Q: What chemical problem does this site on CdiI, a ribonuclease toxin immunity protein from Klebsiella, pose for a nanobody?

A: It mixes acidic side chains with aromatic and aliphatic ones across strands, loops and helices. A binder must cover the greasy patches while finding partners for the charges and backbone groups it buries. Everything described here, structures and changes in binding alike, is predicted rather than measured.

Q: The target is MSEYIFEKVDCDNDPEWVVKEFFNSLNLSGNLHFGVERIVDKCGFGIEDTYCHFPDLEGSDPDFYFQGIMFGVWGGEIVVDELTGYKYTLMASEKYCLIHPEEKHKFERLMNKLTYCS

The starting nanobody is EVQLQESGGGLVQAGGSLRLSCAASGSSIRNYALGWYRQAPGKQREVVAVIYSNGNTYYVDSVKGRFTISRDNAKNTVYLQMNSLKPEDTAVYYCNVRIGFRRIGEEWGKGTLVTVSS

The predicted pose of the binder on its target:
């Protein structure tokens, strides 16, 4: 059984590969549910080299001056629009639940919210 | 380690155009966000434009429609095309690359002076 949420990620030709590797990294560290929950709540977070952040245009910190959702891993950083970010978050949750059907109940509320955003 | 060298600054009359270049060496910039910042005398350094690895861009409101950030990954270079320049655009312009969100730190160029005369 594969341990990866997104298999065969093409870091050279997929312009959104960072988002896929972000969720793969969360899954490998056992943090997928935590990360999906944070994204649904629009709360930024970082776990070592894996991070997701939301804009703060009213603050004084230029690192948060962007529009969309920021995803990062070791070796890459991307900003995607909100619909794309929530689409990947929903995809990651669905794929995880296929691999771990016994945990589907933990994701039901989160996936329902993500469906409205996709 | 990434080293950045800006060029293209100079003296220009209001309404004129300049193109700034920032050549990177040491490592590929393909997967990282790059930005242009500026600092006018007596003011704090402020973001001007950012381009992310997927091509998404951010511009501060005062330059929208006049400035265009772009990147050429094959040349390991980021550009800032500045059109319709105004005296208030006068500043030292700095190139920046973010390598991991606040973890490895930002790398900055030495800056290039842009002076817009009336």
């Amino acid at each position: 059984m594969s341990e990866y949420i997104f298999e065969k990620v093409d870091c050279d030709n997929d312009p959104e590969w960072v988002v896929k590797e972000f969720f793969n990294s969360l899954n490998l560290s056992g943090n997928l549910h935590f990360g999906v929950e944070r994204i649904v709540d629009k709360c930024g977070f970082g776990i070592e080299d894996t991070y997701c952040h939301f804009p703060d245009l009213e603050g004084s910190d230029p690192d948060f001056y962007f529009q969309g959702i920021m995803f990062g891993v070791w070796g890459g950083e991307i900003v995607v629009d909100e619909l794309t970010g929530y689409k990947y978050t929903l995809m990651a949750s669905e794929k995880y639940c296929l691999i771990h059907p016994e945990e589907k109940h933990k994701f039901e509320r989160l996936m329902n919210k993500l469906t409205y955003c996709s | 380690e990434v080293q950045l060298q800006e060029s293209g600054g100079g003296l220009v009359q209001a309404g004129g155009s300049l193109r700034l270049s920032c050549a990177a060496s040491g490592s590929s910039i393909r997967n990282y966000a790059l930005g242009w910042y500026r600092q006018a005398p007596g003011k704090q350094r402020e973001v001007v434009a950012v381009i992310y690895s997927n091509g998404n861009t951010y511009y501060v409101d005062s330059v929208k429609g006049r400035f265009t950030i772009s990147r050429d990954n094959a040349k390991n270079t980021v550009y800032l095309q500045m059109n319709s320049l105004k005296p208030e655009d006068t500043a030292v312009y700095y190139c920046n690359v973010r390598i991991g969100f606040r973890r490895i730190g930002e790398e900055w160029g030495k800056g290039t002076l842009v002076t817009v005369s009336s």

Numbering runs sequentially along each chain, with no antibody scheme. Each mutant edits the nanobody and is compared with the parent sequence, the best design so far. What does Tyr52Leu do to the strength of the complex?

A: It is predicted to weaken it greatly. Tyr52, in CDR2, rests against target Val79, and the mutant has no reliable pose. Leucine keeps the hydrophobicity but lacks the flat ring and polar tip, either of which may matter.

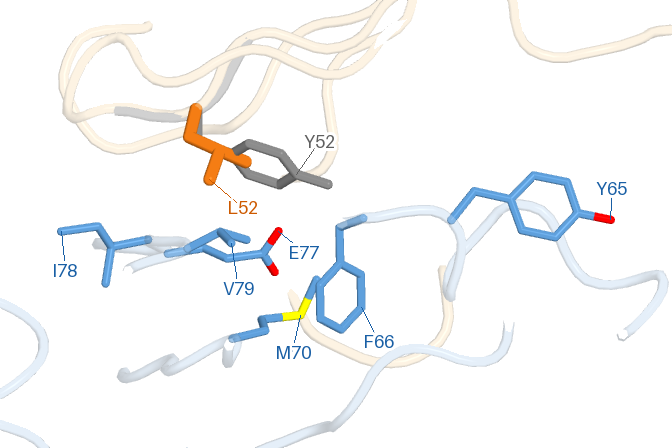
Tyr52Leu near target Phe66, Met70 and Val79, with the old side chain gray, the new one orange and target residues blue. Throughout, dashed lines are the polar contacts of just the one model drawn; the text counts only contacts that most of the models share.

Q: Is Phe101Lys a favourable change for binding?

A: No, it is predicted to be very unfavourable. Phe101, in CDR3, nestles among target Tyr51, His53, Asp63, Phe64 and Met70. With lysine, no convincing complex emerges, probably because a flexible, charged chain cannot replace a ring in this largely aromatic pocket.

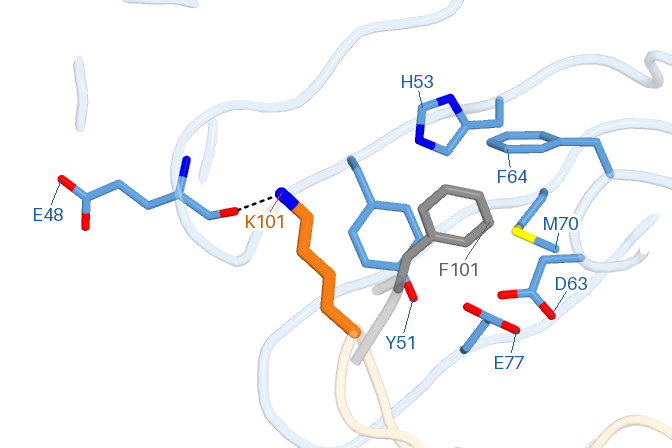
Phe101Lys among target Tyr51, His53, Phe64 and Met70.

Q: Does Tyr52Asn with Ser53Leu reduce affinity?

A: Yes, predicted affinity falls sharply. These CDR2 residues supply packing on target Val79 and a hydrogen bond to the target's Glu77 backbone. Ring and hydroxyl go together, so the uncertain docking that follows cannot be blamed on either alone.

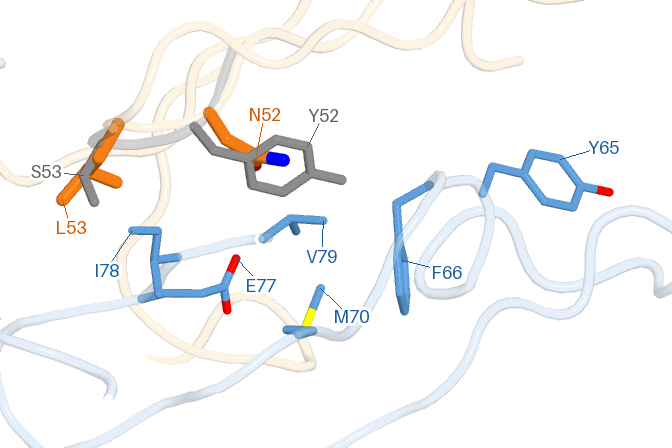
Tyr52Asn and Ser53Leu near target Glu77 and Val79.

Q: In which direction does Arg30Leu with Asn54Arg push binding?

A: Far downward, in the prediction, with no dependable pose. Arg30, in CDR1, forms a salt bridge with target Asp12, while Asn54, in CDR2, touches target Ile78 and hydrogen-bonds to the Val79 backbone. Lost charge pairing or added bulk could be responsible.

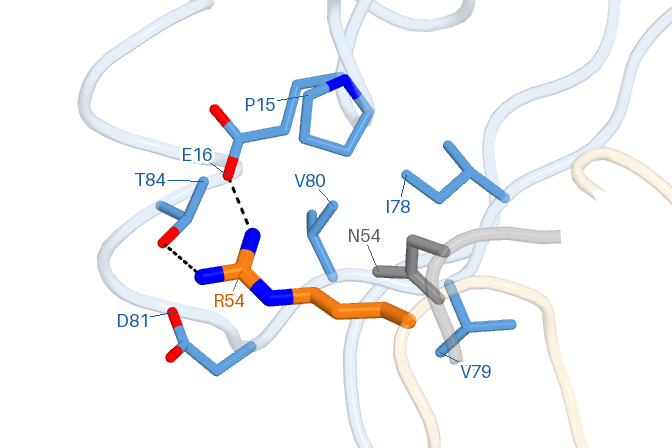
Asn54Arg near target Ile78 and Val79.

Q: What does Arg98Gly do to the complex?

A: It greatly weakens the modelled complex, leaving the placement uncertain. Arg98, in CDR3, bridges target Asp63 and Glu77. Glycine presumably leaves those carboxylates without their shared partner and may loosen the loop.

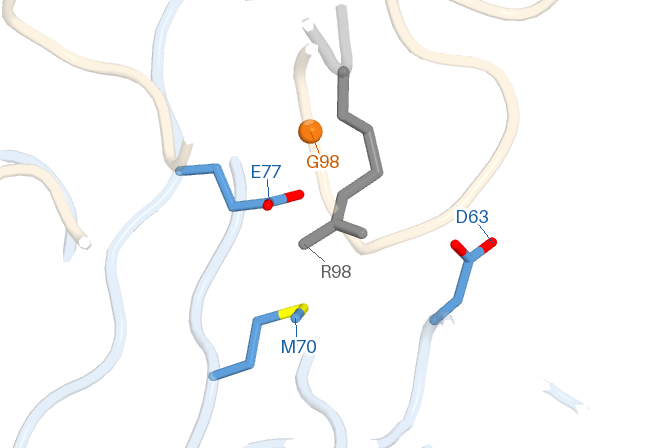
Arg98Gly near target Asp63 and Glu77.

Q: Is Thr57Ser favourable?

A: Yes, it is predicted to be favourable, and the mutant becomes the parent sequence. Thr57, in CDR2, has no steady contact, and serine only grazes target Tyr65. Elsewhere, binder Asn31 gains a hydrogen bond to target Trp17 and packing on Val18, and binder Tyr52 bonds to the target's Pro62 backbone.

In exchange, binder Arg30 loses its salt bridge, Val47 its contact with target Tyr65, and Ser53 its bond to target Glu77. Removing a methyl group may let the interface settle differently.

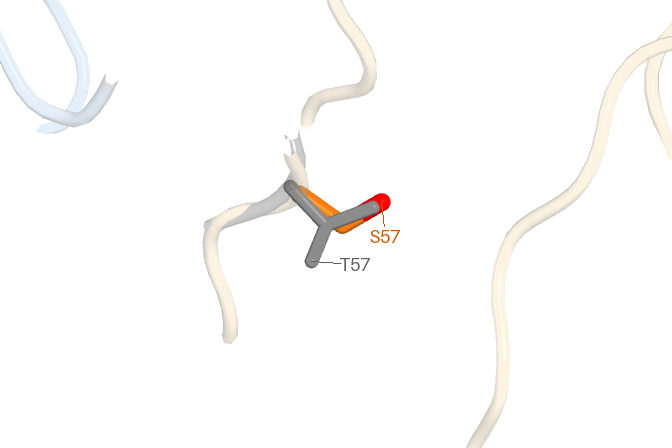
Thr57Ser, with no target residue close enough to draw.

Q: Does Tyr32Phe with Tyr52His reduce affinity?

A: No, it raises predicted affinity, and both edits enter the parent sequence. In CDR1, Phe32 still lies against target Gly75 but loses tyrosine's hydrogen bond to its backbone. His52 keeps the bond to the target's Pro62 backbone, trades the one to Asp63 for one to Tyr65, and packs against Asp63 and Phe66. Binder Val50 also gains contact with target Pro62. A compact polar ring may suit this backbone-lined spot, though neither edit is tested alone.

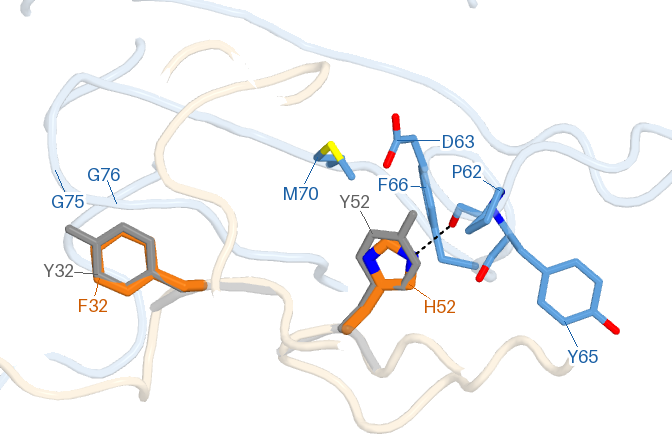
Tyr52His and Tyr32Phe near target Pro62, Tyr65, Phe66 and Gly75.

Q: Which way does Val50Phe with Tyr58Phe push binding?

A: Downward, by prediction. Both CDR2 positions still touch target Pro62, and Phe58 keeps its packing on target Ser60 and Tyr65, but the hydrogen bond to the Ser60 backbone disappears. The missing hydroxyl or crowding at position 50 could explain the decline.

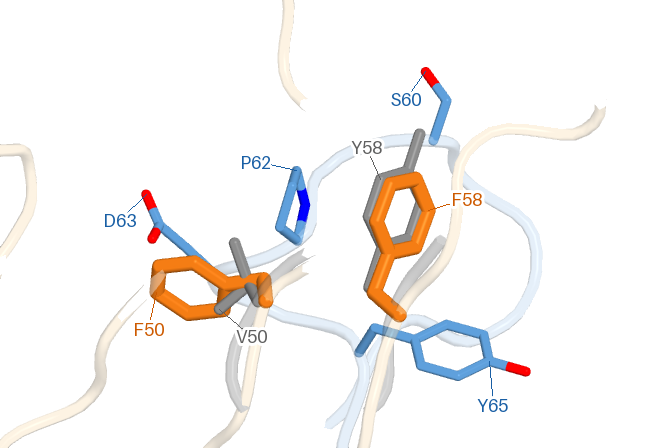
Tyr58Phe and Val50Phe near target Ser60, Pro62 and Tyr65.

Q: What does Ser57Tyr do to binding strength?

A: It is predicted to weaken binding greatly, and no trustworthy pose remains. Serine only brushes target Tyr65, so lost contacts explain little. A large ring may disturb how CDR2 sits.

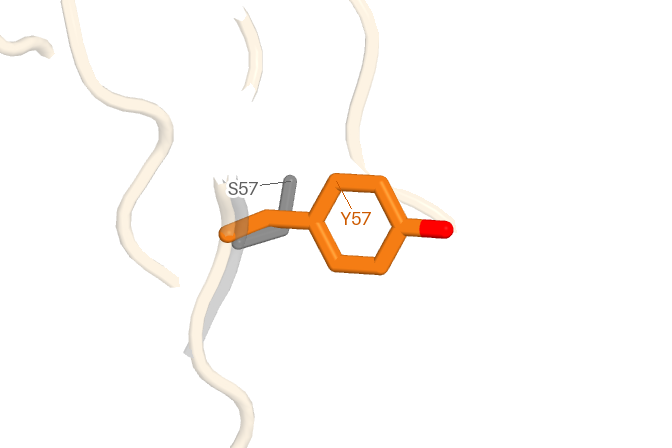
Ser57Tyr, with no target residue within drawing range.

Q: Is Ser28Thr with Asn56Ser a favourable change?

A: Yes, the prediction is favourable, and the parent sequence takes both. Position 28, in CDR1, has no steady contact before or after. Ser56, in CDR2, packs on target Phe66 and bonds to the Gln67 backbone just as asparagine does. Framework Val47 picks up contact with target Pro62, but the contacts do not clearly explain the gain.

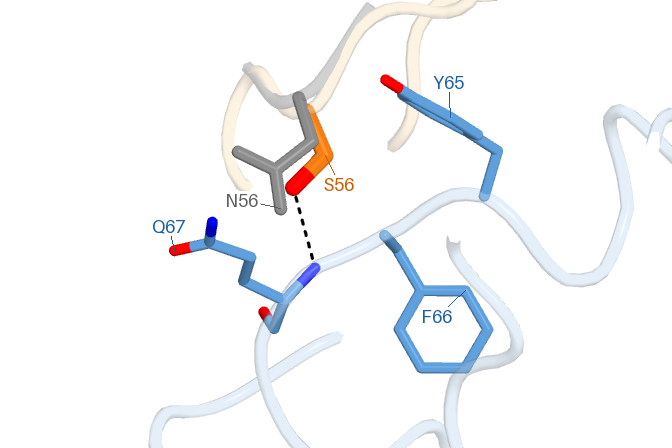
Asn56Ser near target Phe66 and Gln67.

Q: Does Ser53Trp reduce affinity?

A: Yes, computed affinity drops steeply, with no reliable docking. In the parent sequence, Ser53 hydrogen-bonds to the target's Val79 backbone. Tryptophan removes the hydroxyl and is probably too bulky so close to the strand.

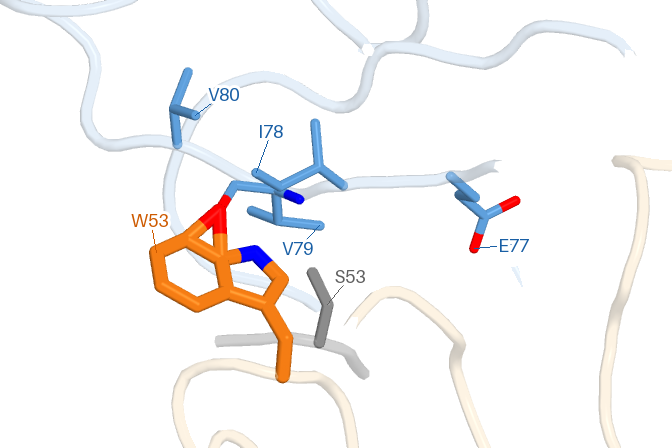
Ser53Trp beside target Glu77, Ile78 and Val79.

Q: In which direction does Asn31Ser with His52Tyr push binding?

A: Far downward in the model, and the pose becomes uncertain. Asn31, in CDR1, bonds to target Trp17 and packs against Trp17, Val18 and Gly76, which serine may be too short to match. The bonds from His52 to the target's Pro62 and Tyr65 backbone are also at stake. Tyrosine is tolerated at 52 in earlier designs, which casts suspicion on Asn31Ser without isolating it.

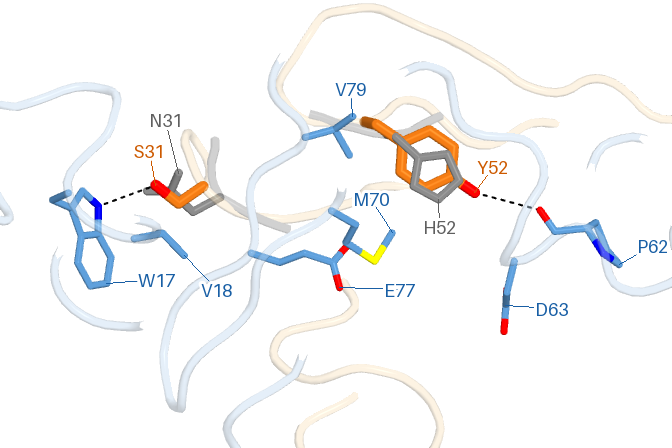
His52Tyr and Asn31Ser near target Trp17, Val18, Pro62 and Asp63.

Q: What does Ala33Thr do to the strength of the complex?

A: It weakens it, according to the prediction. Ala33, in CDR1, hardly reaches target Glu77. Threonine hydrogen-bonds to that residue, but binder Asn31 loses its packing on target Gly76. The new bond may not repay the disturbance from a branched side chain.

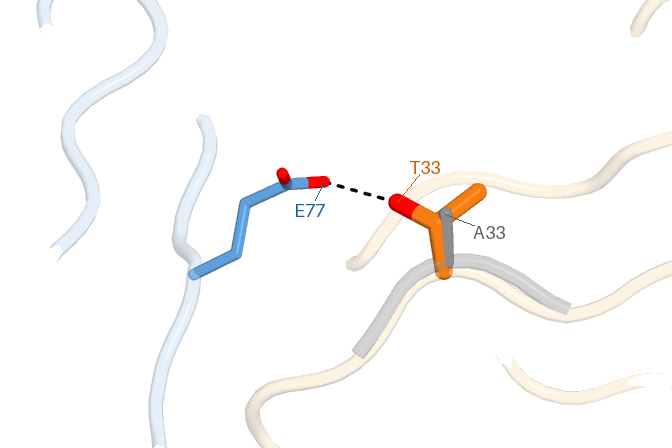
Ala33Thr beside target Glu77.

Q: Is Arg102Phe favourable?

A: It is predicted to be about neutral, so the parent sequence stays. This CDR3 position gives up salt bridges with target Asp61 and Asp63 for a glancing contact with His53. Binder Arg98 gains packing on target Asp63, while binder Tyr58 loses its bond to target Ser60. The lost bridges seem to contribute little overall, perhaps because water competes for those charges.

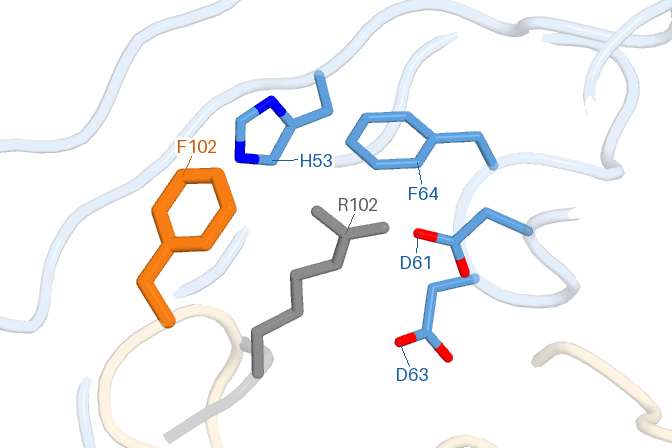
Arg102Phe near target His53, Asp61 and Asp63.

Q: Does Asn54Ala reduce affinity?

A: Yes, predicted affinity falls greatly, and no credible pose is found. Asn54 now bonds to the target's Gln67 backbone and leans on Val79. Alanine lacks the amide, which probably helps secure CDR2.

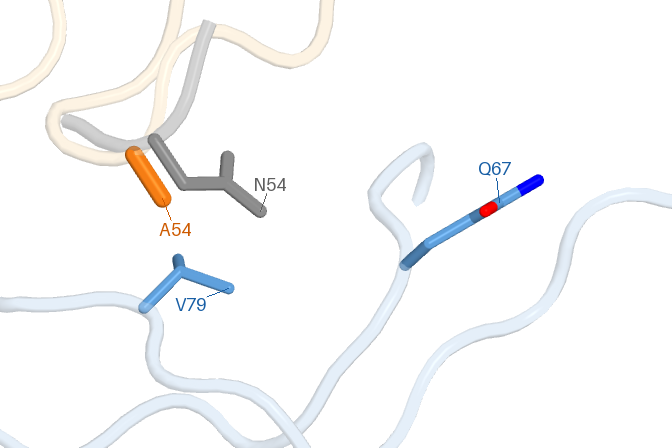
Asn54Ala near target Gln67 and Val79.

Q: Which way does Arg102Lys with Arg103Leu push binding?

A: Downward, as computed. Lys102 keeps the salt bridge to target Asp61 but not Asp63, and neighbouring position 103 has no steady contact either way. Binder Arg98 also loses its bridge to target Glu77, and Asn31 its packing on target Val18. Since phenylalanine is tolerated at 102, these indirect losses or Arg103Leu may matter more.

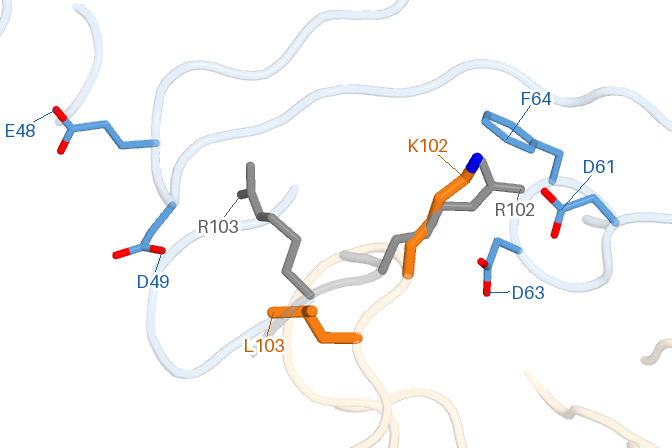
Arg102Lys and Arg103Leu near target Asp49, Asp61 and Asp63.

Q: What does Asn31Phe with Ser57Phe do to the complex?

A: It is predicted to weaken it greatly. Phe31 retains packing on target Trp17 and the backbone bond with Glu77, but loses the hydrogen bond to Trp17 and contact with Val18 and Gly76. Phe57 merely skims target Tyr65, like serine. Binder His52 stops packing on target Asp63, Tyr58 loses its hydrogen bond, and Arg98 lets go of target Glu77. Either ring could be unsettling the interface.

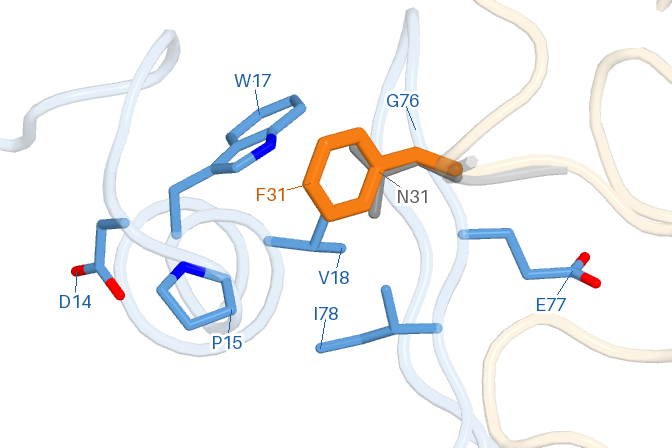
Asn31Phe near target Trp17, Val18 and Gly76.

Q: Is Arg30Glu with Tyr58Leu favourable?

A: No, the prediction is strongly unfavourable, without a settled pose. Arg30 bonds to the backbone of target Asp12, where glutamate cannot donate a hydrogen bond and may be repelled. Leucine removes the ring that covers target Pro62 and Tyr65, along with the hydroxyl that reaches Ser60. Either change could suffice.

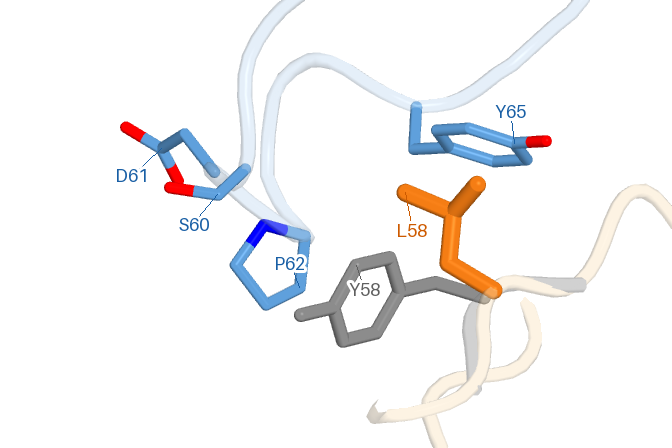
Tyr58Leu near target Ser60, Pro62 and Tyr65.

Q: Does Ser53Gly with Ser57Gly reduce affinity?

A: Yes, expected affinity drops sharply, and the docking is unresolved. Ser53 gives up the hydroxyl that bonds to the target's Val79 backbone, while Ser57 has only its faint contact with target Tyr65 to lose. The glycines may also make CDR2 too flexible.

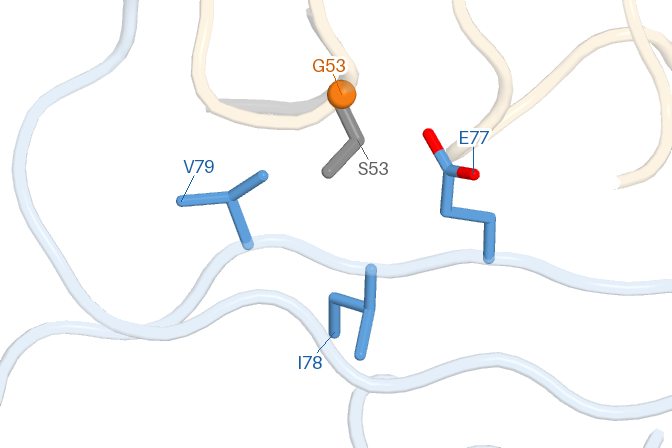
Ser53Gly beside target Glu77, Ile78 and Val79.

Q: Which design comes out best overall?

A: The one carrying Ser28Thr, Tyr32Phe, Tyr52His, Asn56Ser and Thr57Ser. It is predicted to bind far better than the start, with a confidently modelled interface.

Its sequence is EVQLQESGGGLVQAGGSLRLSCAASGSTIRNFALGWYRQAPGKQREVVAVIHSNGSSYYVDSVKGRFTISRDNAKNTVYLQMNSLKPEDTAVYYCNVRIGFRRIGEEWGKGTLVTVSS

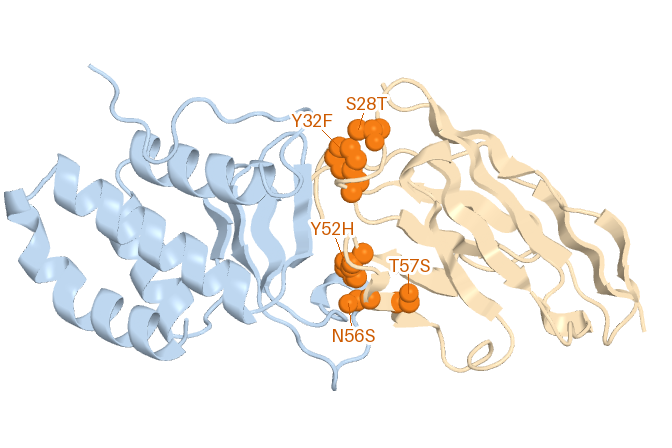
The final complex, with the target pale blue, the binder pale orange and side chains that differ from the start as orange spheres.

Q: What does this target want from a binder?

A: The predictions favour an aromatic ring at binder position 101 for the pocket around target Phe64 and Met70, and arginine at 98 between target Asp63 and Glu77. In CDR2 they favour compact polar residues that hydrogen-bond to the target's backbone: His52, Ser53, Asn54 and Ser56. Asn31 against target Trp17 and Tyr58 over target Pro62 also appear valuable, though that evidence comes from paired edits.

The predictions argue against lysine at 101, leucine at 52, bulky rings at 53 or 57, threonine at 33, and stripping the side chain from 54 or 98. The charge at 102 appears dispensable. Overall, they favour conservative edits that preserve the existing anchors and the close fit against the target's backbone.